The binder covers a mostly helical surface of a PIN domain-containing protein from Candidatus Roizmanbacteria, where aromatic side chains lie among polar residues, charged loops and accessible backbone.

Target sequence: MVILVDTNILIDYFRQKDKRLTVFNKTFNGNSNRSAAICLTTVSELWSGNSMEDKNNRALTEQFLSSIRIVKNNIETAKITGELMREKKDGISFQDAEIAACALYHKLPLLTLNQKDFRKIKGIKLLPI

Starting minibinder, 73 residues: SSEEAKKLFRSLSELVSRMSSEGLLTEEDRKQMQQLFFMYFESKKEGEEAQKEFMRKARDFKKKLKKKAEENQ

The two are predicted to dock like this:
């Protein structure tokens, strides 16, 4: 099962000293039938963090990115992003709308710490945490 | 050693990155790398036996990927 991972899940993983406590670790470690994926928006969000000014953090993040599936954006995901933003009475950010569009288009369950916000999006499948 | 594990993880990550950009990784390859990523971080905390297990599996996987890369040249 391929699971689309929201940026906040990965930020939590990298920040925690005890990786065993993270949702990312609990979801994927020891679960050979689960595979993590991200969209390009998540790559941009990770690189925008001030921690990336440190070359060791950059190298670690590069090593992580080399191992994870990156699902592609296209014109259809961009249209879905726009539709979600037009409907943004739910307060979704542009980045979260892009991630939601990716999950909807590729028909992937989404893993996120923001369950409440994403639950409001019609058709989205959330992996329980 | 901890330094050997770090060097191995780095070199494996670089190989995986190259093969990914060339479209040479299967879904099973990605799952294996994902598990090795977790094993690496666990090995840093859990001592010498965990480190040896990581290195054994990482070396085996790297060898498999190198053969795959050479076959596609």
């Amino acid at each position: 099962m391929v699971i689309l991972v929201d940026t906040n899940i990965l930020i939590d993983y990298f920040r925690q000293k005890d990786k065993r406590l993270t949702v990312f670790n609990k979801t994927f470690n020891g679960n050979s039938n689960r595979s993590a994926a991200i969209c390009l928006t998540t790559v941009s969000e990770l690189w925008s963090g001030n921690s990336m000014e440190d070359k060791n953090n950059r190298a670690l993040t590069e090593q992580f990115l080399s191992s994870i599936r990156i699902v592609k954006n296209n014109i259809e995901t961009a249209k879905i992003t726009g539709e979600l933003m037009r409907e943004k009475k739910d307060g979704i950010s542009f980045q979260d709308a892009e991630i939601a569009a990716c999950a909807l288009y590729h028909k992937l369950p989404l893993l996120t710490l923001n369950q409440k916000d994403f639950r409001k999006i019609k058709g989205i499948k959330l992996l329980p945490i | 050693s901890s330094e050997e594990a770090k060097k191995l993880f780095r070199s494996l990550s670089e190989l995986v990155s190259r093969m990914s950009s060339e479209g040479l990784l299967t879904e099973e390859d990605r799952k294996q790398m994902q598990q090795l990523f977790f094993m690496y971080f666990e090995s840093k905390k859990e001592g010498e036996e965990a480190q040896k297990e990581f290195m054994r599996k990482a070396r085996d996987f790297k060898k498999k990927l190198k053969k795959k890369a050479e076959e596609n040249q």

All structures and binding outcomes here are predictions, with no experimental measurements behind them.

At the start, the binder's second helix lays F37, F38 and F41 against a hydrophobic patch formed by target Y13, F24, F28, L60 and F64. Its first helix meets target Q63 and S66. Each round applies script-chosen edits to the incumbent, the best design so far.

## Round 1

The complex with the binder bearing Q35S+E42R is predicted to be far looser than with the starting design. In the second helix, binder Q35 hydrogen-bonds to the backbone of target F28 and G30, and binder E42 to target N29. The variant has no reliable pose, but serine may be too short to reach, and arginine may be unwelcome near target R20.

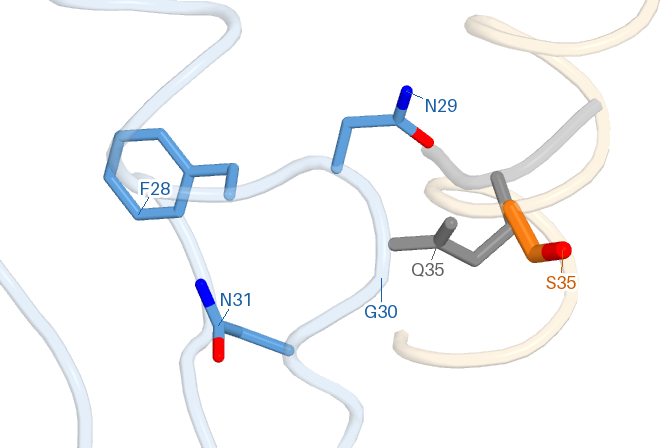
Q35S beside target F28, N29 and G30, with the old side chain gray, the new one orange and target residues blue. Only one of the repeated predictions is pictured each time, with dashes for its possible hydrogen bonds; the text goes by what most predictions agree on, which may be fewer bonds.

## Round 2

For S13N+F38Q, the prediction is a large setback. Binder S13 meets target Q63 and S66, while binder F38 rests against target Y13, F24, N25, F28 and N29. The variant cannot be placed with confidence; a polar glutamine plausibly suits that aromatic patch poorly, though S13N may share the blame.

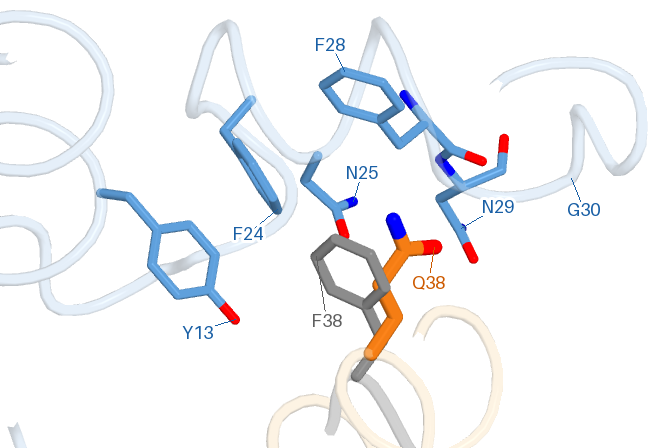
F38Q among target Y13, F24, F28 and N29.

## Round 3

V16Q+K31L+M33Y is expected to leave the binder holding the target much less tightly. Binder V16 only grazes target S66, binder K31 brushes target S32 and S35, and binder M33 lies on target S67. These modest contacts do not explain so large a loss, and no dependable new pose emerges.

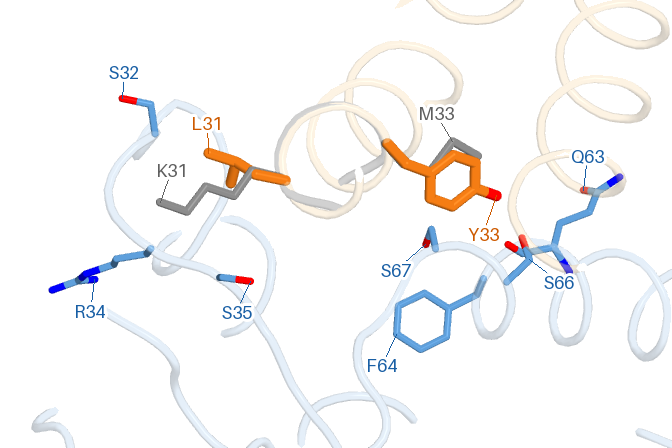
K31L and M33Y laid onto the incumbent's pose, near target S32, S35, S66 and S67.

## Round 4

Versus the incumbent, V16I+Q34Y+F37Y is predicted to be much the weaker binder. Binder Q34 hydrogen-bonds to the backbone of target strand residues R34 and A36, binder F37 sits against target Y13 and F64, and binder V16 is peripheral. The new contacts are uncertain, but tyrosine cannot copy an amide's bonding geometry at 34 and may bury an unpaired hydroxyl at 37.

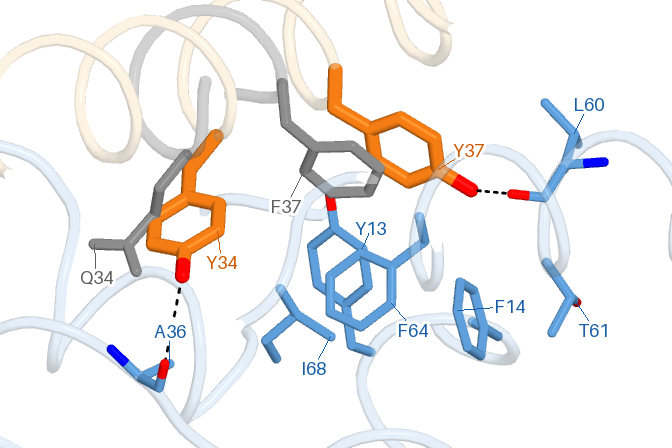
F37Y and Q34Y with target Y13, A36, F64 and I68.

## Round 5

As modelled, the E42N+K45I mutant looks like a large improvement. Binder K45 forms a salt bridge with target D18 but sits near the like-charged R20; isoleucine packs against both. Binder N42 trades glutamate's hydrogen bond to target N29 for one to N25, and also touches target R20, as binder E46 now does. Binder Q34 shifts one backbone bond from target R34 to S67.

Relief of charge repulsion may outweigh the lost salt bridge, although neither edit is tested alone. Both carry forward.

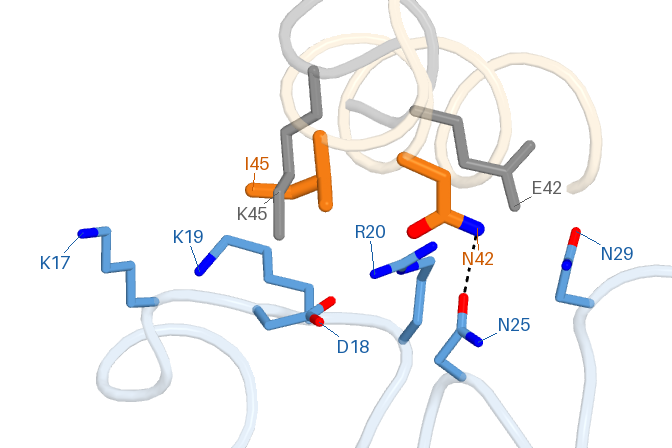
K45I and E42N beside target D18, R20, N25 and N29.

## Round 6

The modelled interface after V16A+Q34A is far less stable. In the incumbent, binder V16 leans on target S66, and binder Q34 bonds to the backbone of target A36 and S67. Alanine offers less packing surface and no side-chain hydrogen bonds, which may be why no convincing pose remains.

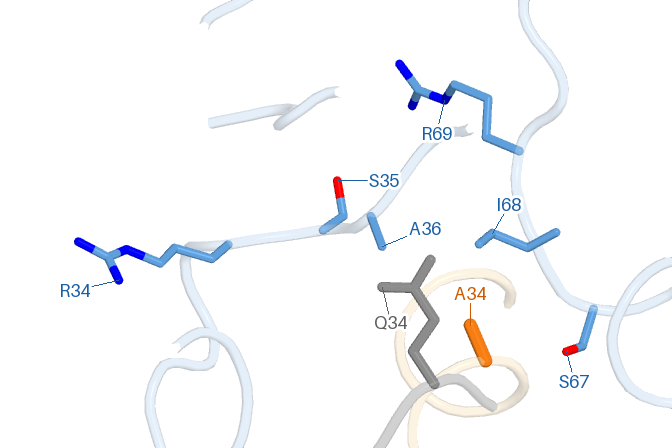
Q34A near target A36 and S67.

## Round 7

With R10W+S13D+Q35L, the complex is expected to be much looser than the incumbent's. Binder R10 skims target Q63 and binder S13 rests on it. The variant's placement is unresolved, but leucine cannot make binder Q35's bonds to the backbone of target F28 and G30, and aspartate adds a charge that may be costly to bury.

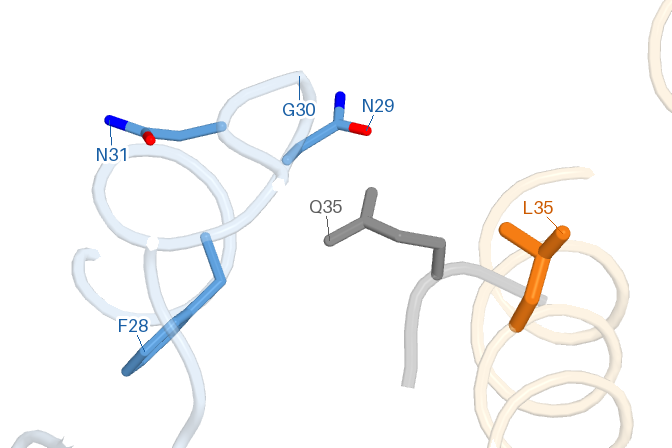
Q35L beside target F28, N29 and G30.

## Round 8

F38Y+I45T+E46D amounts to a large predicted setback. Binder F38 covers the patch around target F24 and F28, binder I45 meets target D18 and R20, and binder E46 also touches R20. No trustworthy pose results. An added hydroxyl could disturb the patch, while the smaller side chains could lose their packing on target R20.

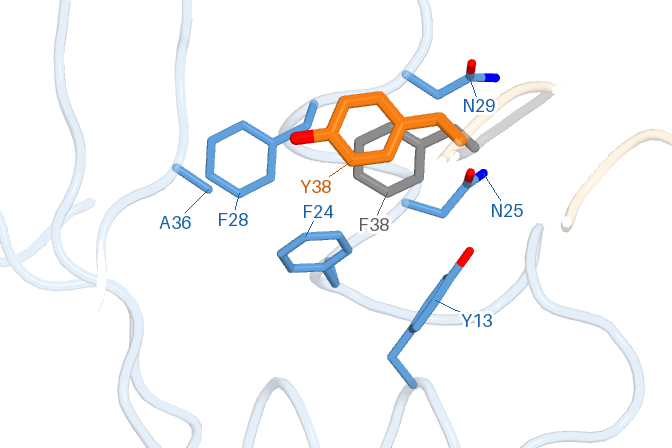
F38Y among target Y13, F24, N25 and F28.

## Round 9

By prediction, Q35K+F41L+I45V leaves the binder much more weakly attached. The edits remove binder Q35's backbone-bonding amide, shrink binder F41 against target K19 and L60, and trim binder I45 against target D18 and R20. Without a credible pose, any of these remains a possible cause.

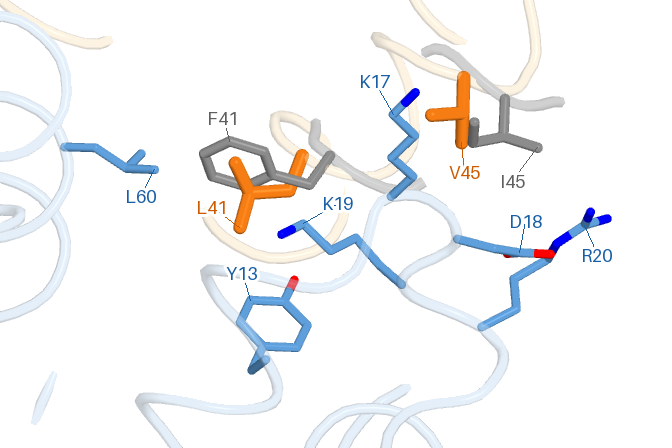
F41L and I45V with target D18, K19, R20 and L60.

## Round 10

Against the incumbent, R10D+Q34D+F41H is computed to be a far weaker binder. Binder R10 hardly engages target Q63, so the other edits seem likelier causes, though the variant's pose is uncertain. Aspartate is shorter than binder Q34 and cannot donate hydrogen bonds to target backbone, and histidine offers target L60 a more polar partner than binder F41.

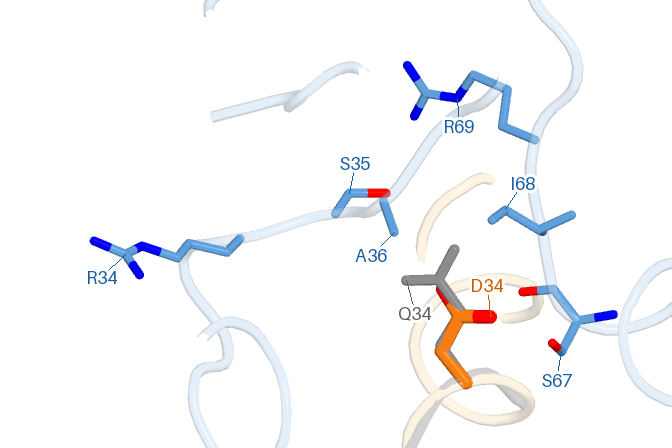
Q34D laid onto the incumbent's pose, near target A36 and S67.

## Round 11

The F9L+M33F+F38I mutant looks like an improvement in the predictions. Binder F33 spans target S66 and S67, where methionine reaches only S67. Binder I38 keeps target F24, F28 and N29 while releasing N25, and binder L9 largely withdraws from target Q63. Binder S13 and R30 gain hydrogen bonds to target S66.

The broader ring at 33 may seat the helices better, and position 38 apparently can do without a ring. All three edits enter the incumbent.

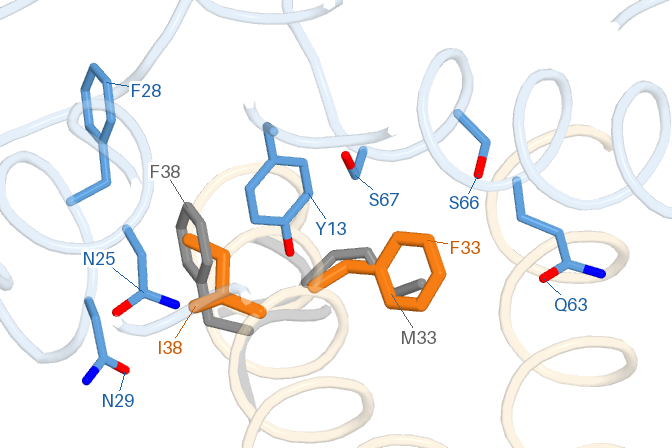
F38I and M33F with target F28, N29, S66 and S67.

## Round 12

After Q34H+Q35H+E46R, the interface is predicted to be much less stable. Both binder glutamines lose their backbone bonds: H34 lies against target F24 and F28 instead, and H35 scarcely reaches target N29 and G30. Binder R46 still touches target R20 but brings a like charge to it. Binder S13 and R30 also lose their bonds to target S66, so lost hydrogen bonding and repulsion may both contribute.

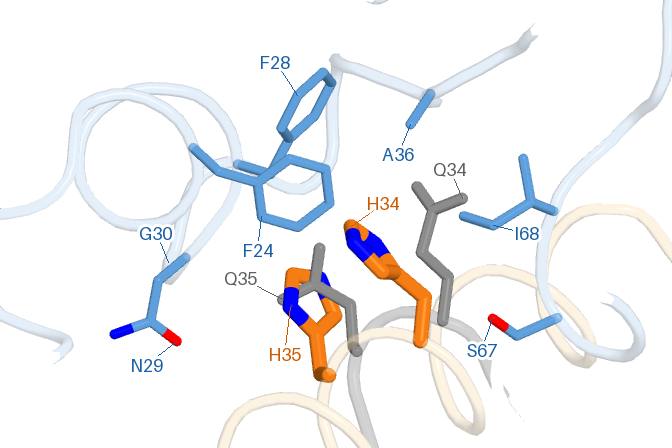
Q34H and Q35H near target F24, F28, G30 and A36.

## Round 13

The binder bearing S20K+K31V+E70A is predicted to form a tighter complex than the incumbent. Binder S20 has no steady contact, whereas the longer lysine reaches the backbone of target S66 and I68. Binder V31 gives up a backbone bond to target S32 and packs against S32 and S35. Binder R30 gains a bond to target S35, and binder Q34 moves one from target S67 back to R34.

The added reach at 20 plausibly helps; contacts say nothing about position 70, which stays off the interface in the third helix. All three edits are kept.

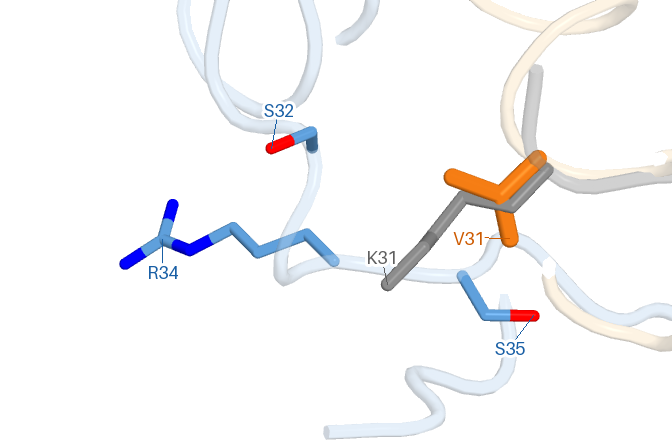
K31V beside target S32, R34 and S35.

## Round 14

For R10A+R18A+F41M, the computed result is an improvement. Binder M41 retains phenylalanine's contacts with target K19 and L60 and adds Y13 and F14, perhaps because a flexible chain fits where a rigid ring cannot. Binder position 10 still only grazes target Q63, and 18 has no steady contact, though removing two arginines might help near the target's basic residues. Binder E46 loses a salt bridge to target R20. The three edits carry forward together.

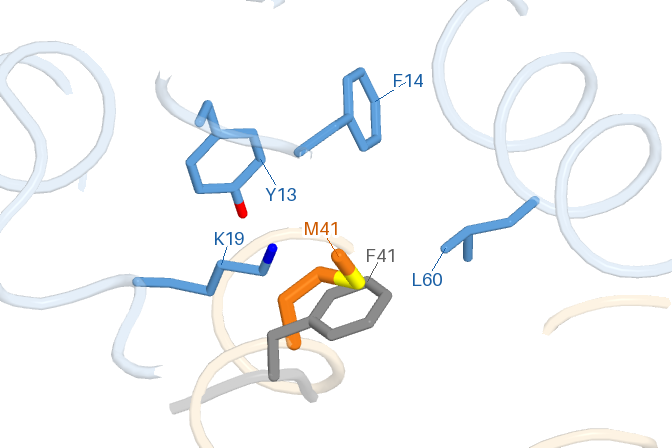
F41M among target Y13, F14, K19 and L60.

## Round 15

E27T+Q34F+E46W is expected to leave the binder bound far less tightly. Binder T27 loses glutamate's salt bridge to target R69 and hydrogen bond to S35. Binder F34 packs widely, on target F24, F28, A36, S67 and I68, but forfeits glutamine's backbone bonds. Binder W46 stays on target R20, and binder R30 loses its hydrogen bonds. Extra packing seems a poor substitute for this polar network.

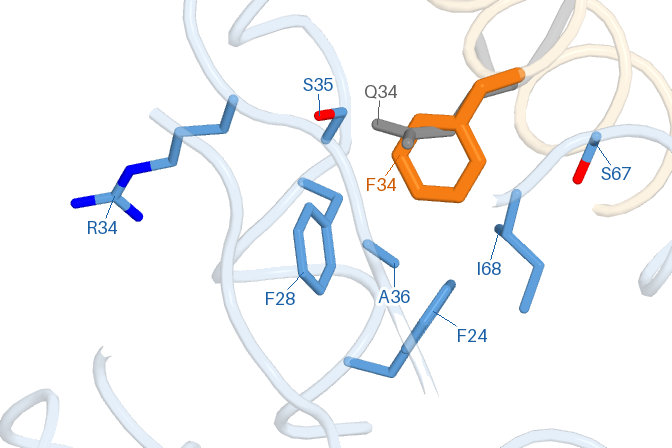
Q34F among target F24, F28, A36, S67 and I68.

## Round 16

Compared with the incumbent, E27Q+Q34Y is modelled as much the weaker binder. Glutamine removes the charge that binder E27 pairs with target R69, and tyrosine replaces the amide bonded to target R34 and A36. No firm pose is found, but damage to the same polar network is a reasonable inference.

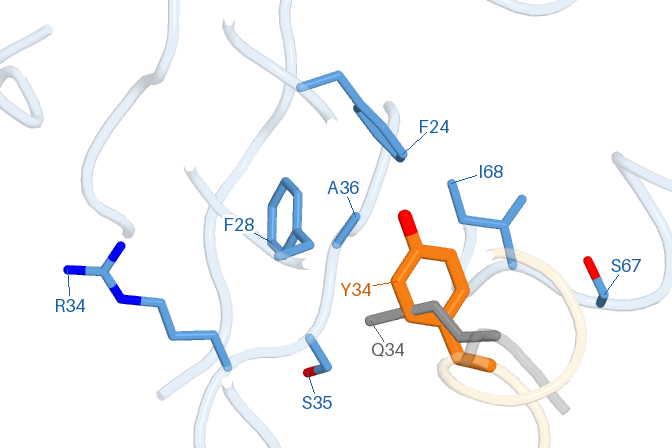
Q34Y near target F28, R34, A36 and S67.

## Round 17

The L9M+K20F+R30W mutant looks like a long step backward in predicted binding. Binder R30 hydrogen-bonds to target S35 and the S67 backbone and lies along S67, I68 and R69; tryptophan keeps only the packing on S67. Binder F20 loses lysine's bond to target S66, and binder M9 only brushes target Q63. This edge seems to suit long hydrogen-bond donors better than rings.

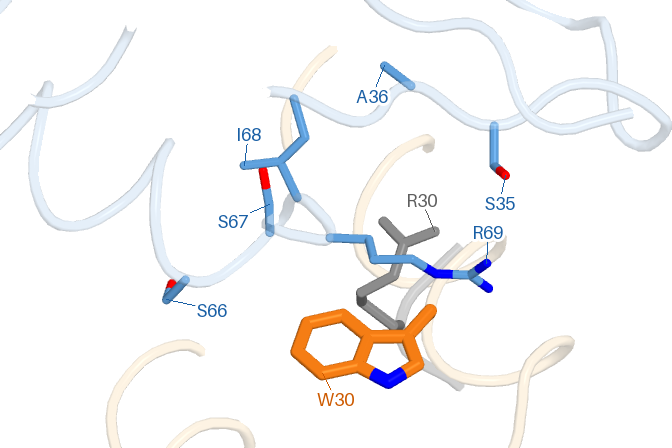
R30W beside target S35, S67, I68 and R69.

## Round 18

The computed interface after F33Y+F37M+K44F is less stable. Binder Y33 adds a hydrogen bond to target S66, but binder S13 and V16 lose their hold on that residue. Binder M37 keeps target Q63 and F64 while exchanging L60 for S67, and binder F44 loses lysine's faint contact with L60. Poorer coverage of target L60 or a shifted first helix could account for the decline.

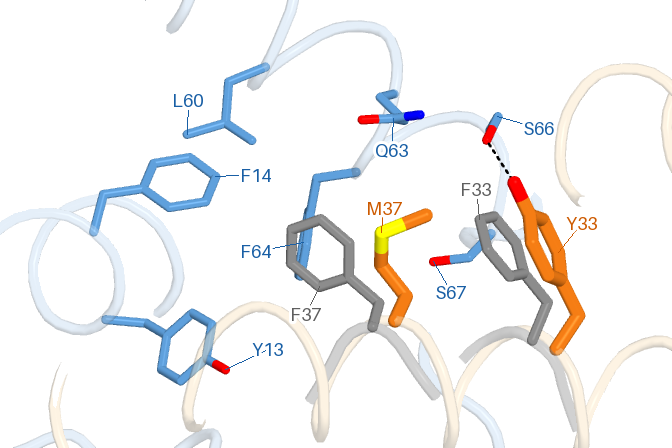
F37M and F33Y with target L60, Q63, F64 and S66.

## Round 19

With L9M+F37L, the predicted complex is looser than the incumbent's. Binder L37 holds target Q63 and F64 but no longer reaches L60, and binder M9 makes only glancing contact with Q63. Binder S13, V16 and K20 all lose interactions with target S66. As in round 18, the loss accompanies removal of the ring at 37, suggesting that its reach matters.

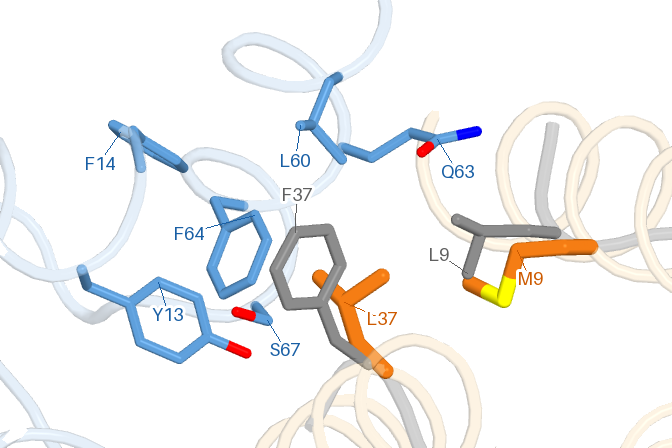
F37L and L9M with target L60, Q63 and F64.

## The final design

The best design is the incumbent from round 14, predicted to bind far better than the start. It carries F9L+R10A+R18A+S20K+K31V+M33F+F38I+F41M+E42N+K45I+E70A.

Final sequence: SSEEAKKLLASLSELVSAMKSEGLLTEEDRVQFQQLFIMYMNSKIEGEEAQKEFMRKARDFKKKLKKKAAENQ

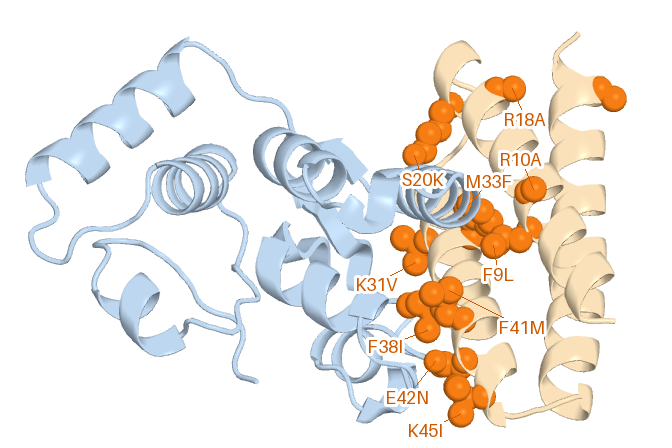
The whole final complex, with the target pale blue, the binder pale orange and side chains that differ from the start as orange spheres.

## What the target wants

Every round changes several residues, so preferences at single positions are inferences. The predictions favor a hydrophobic face on the binder's second helix: phenylalanine at 37 against target L60 and F64, isoleucine at 38 against target F24 and F28, and methionine at 41 reaching target Y13 and F14. Toward target D18, R20 and N25, they favor the uncharged binder pair N42 and I45.

Beside that face, they favor polar side chains long enough to bond to target backbone, above all binder Q34 and Q35, along with K20 and R30. Binder E27 supplies a countercharge for target R69, binder V31 covers target S32 and S35, and binder S13, V16 and F33 gather around target S66.

The predictions disfavor every tested variant that replaces binder Q34 or Q35, even where packing grows. They also argue against polar groups at binder positions 37, 38 and 41, smaller side chains at 37, aromatic rings at 20 and 30, and positive charge at 42, 45 or 46 near target R20.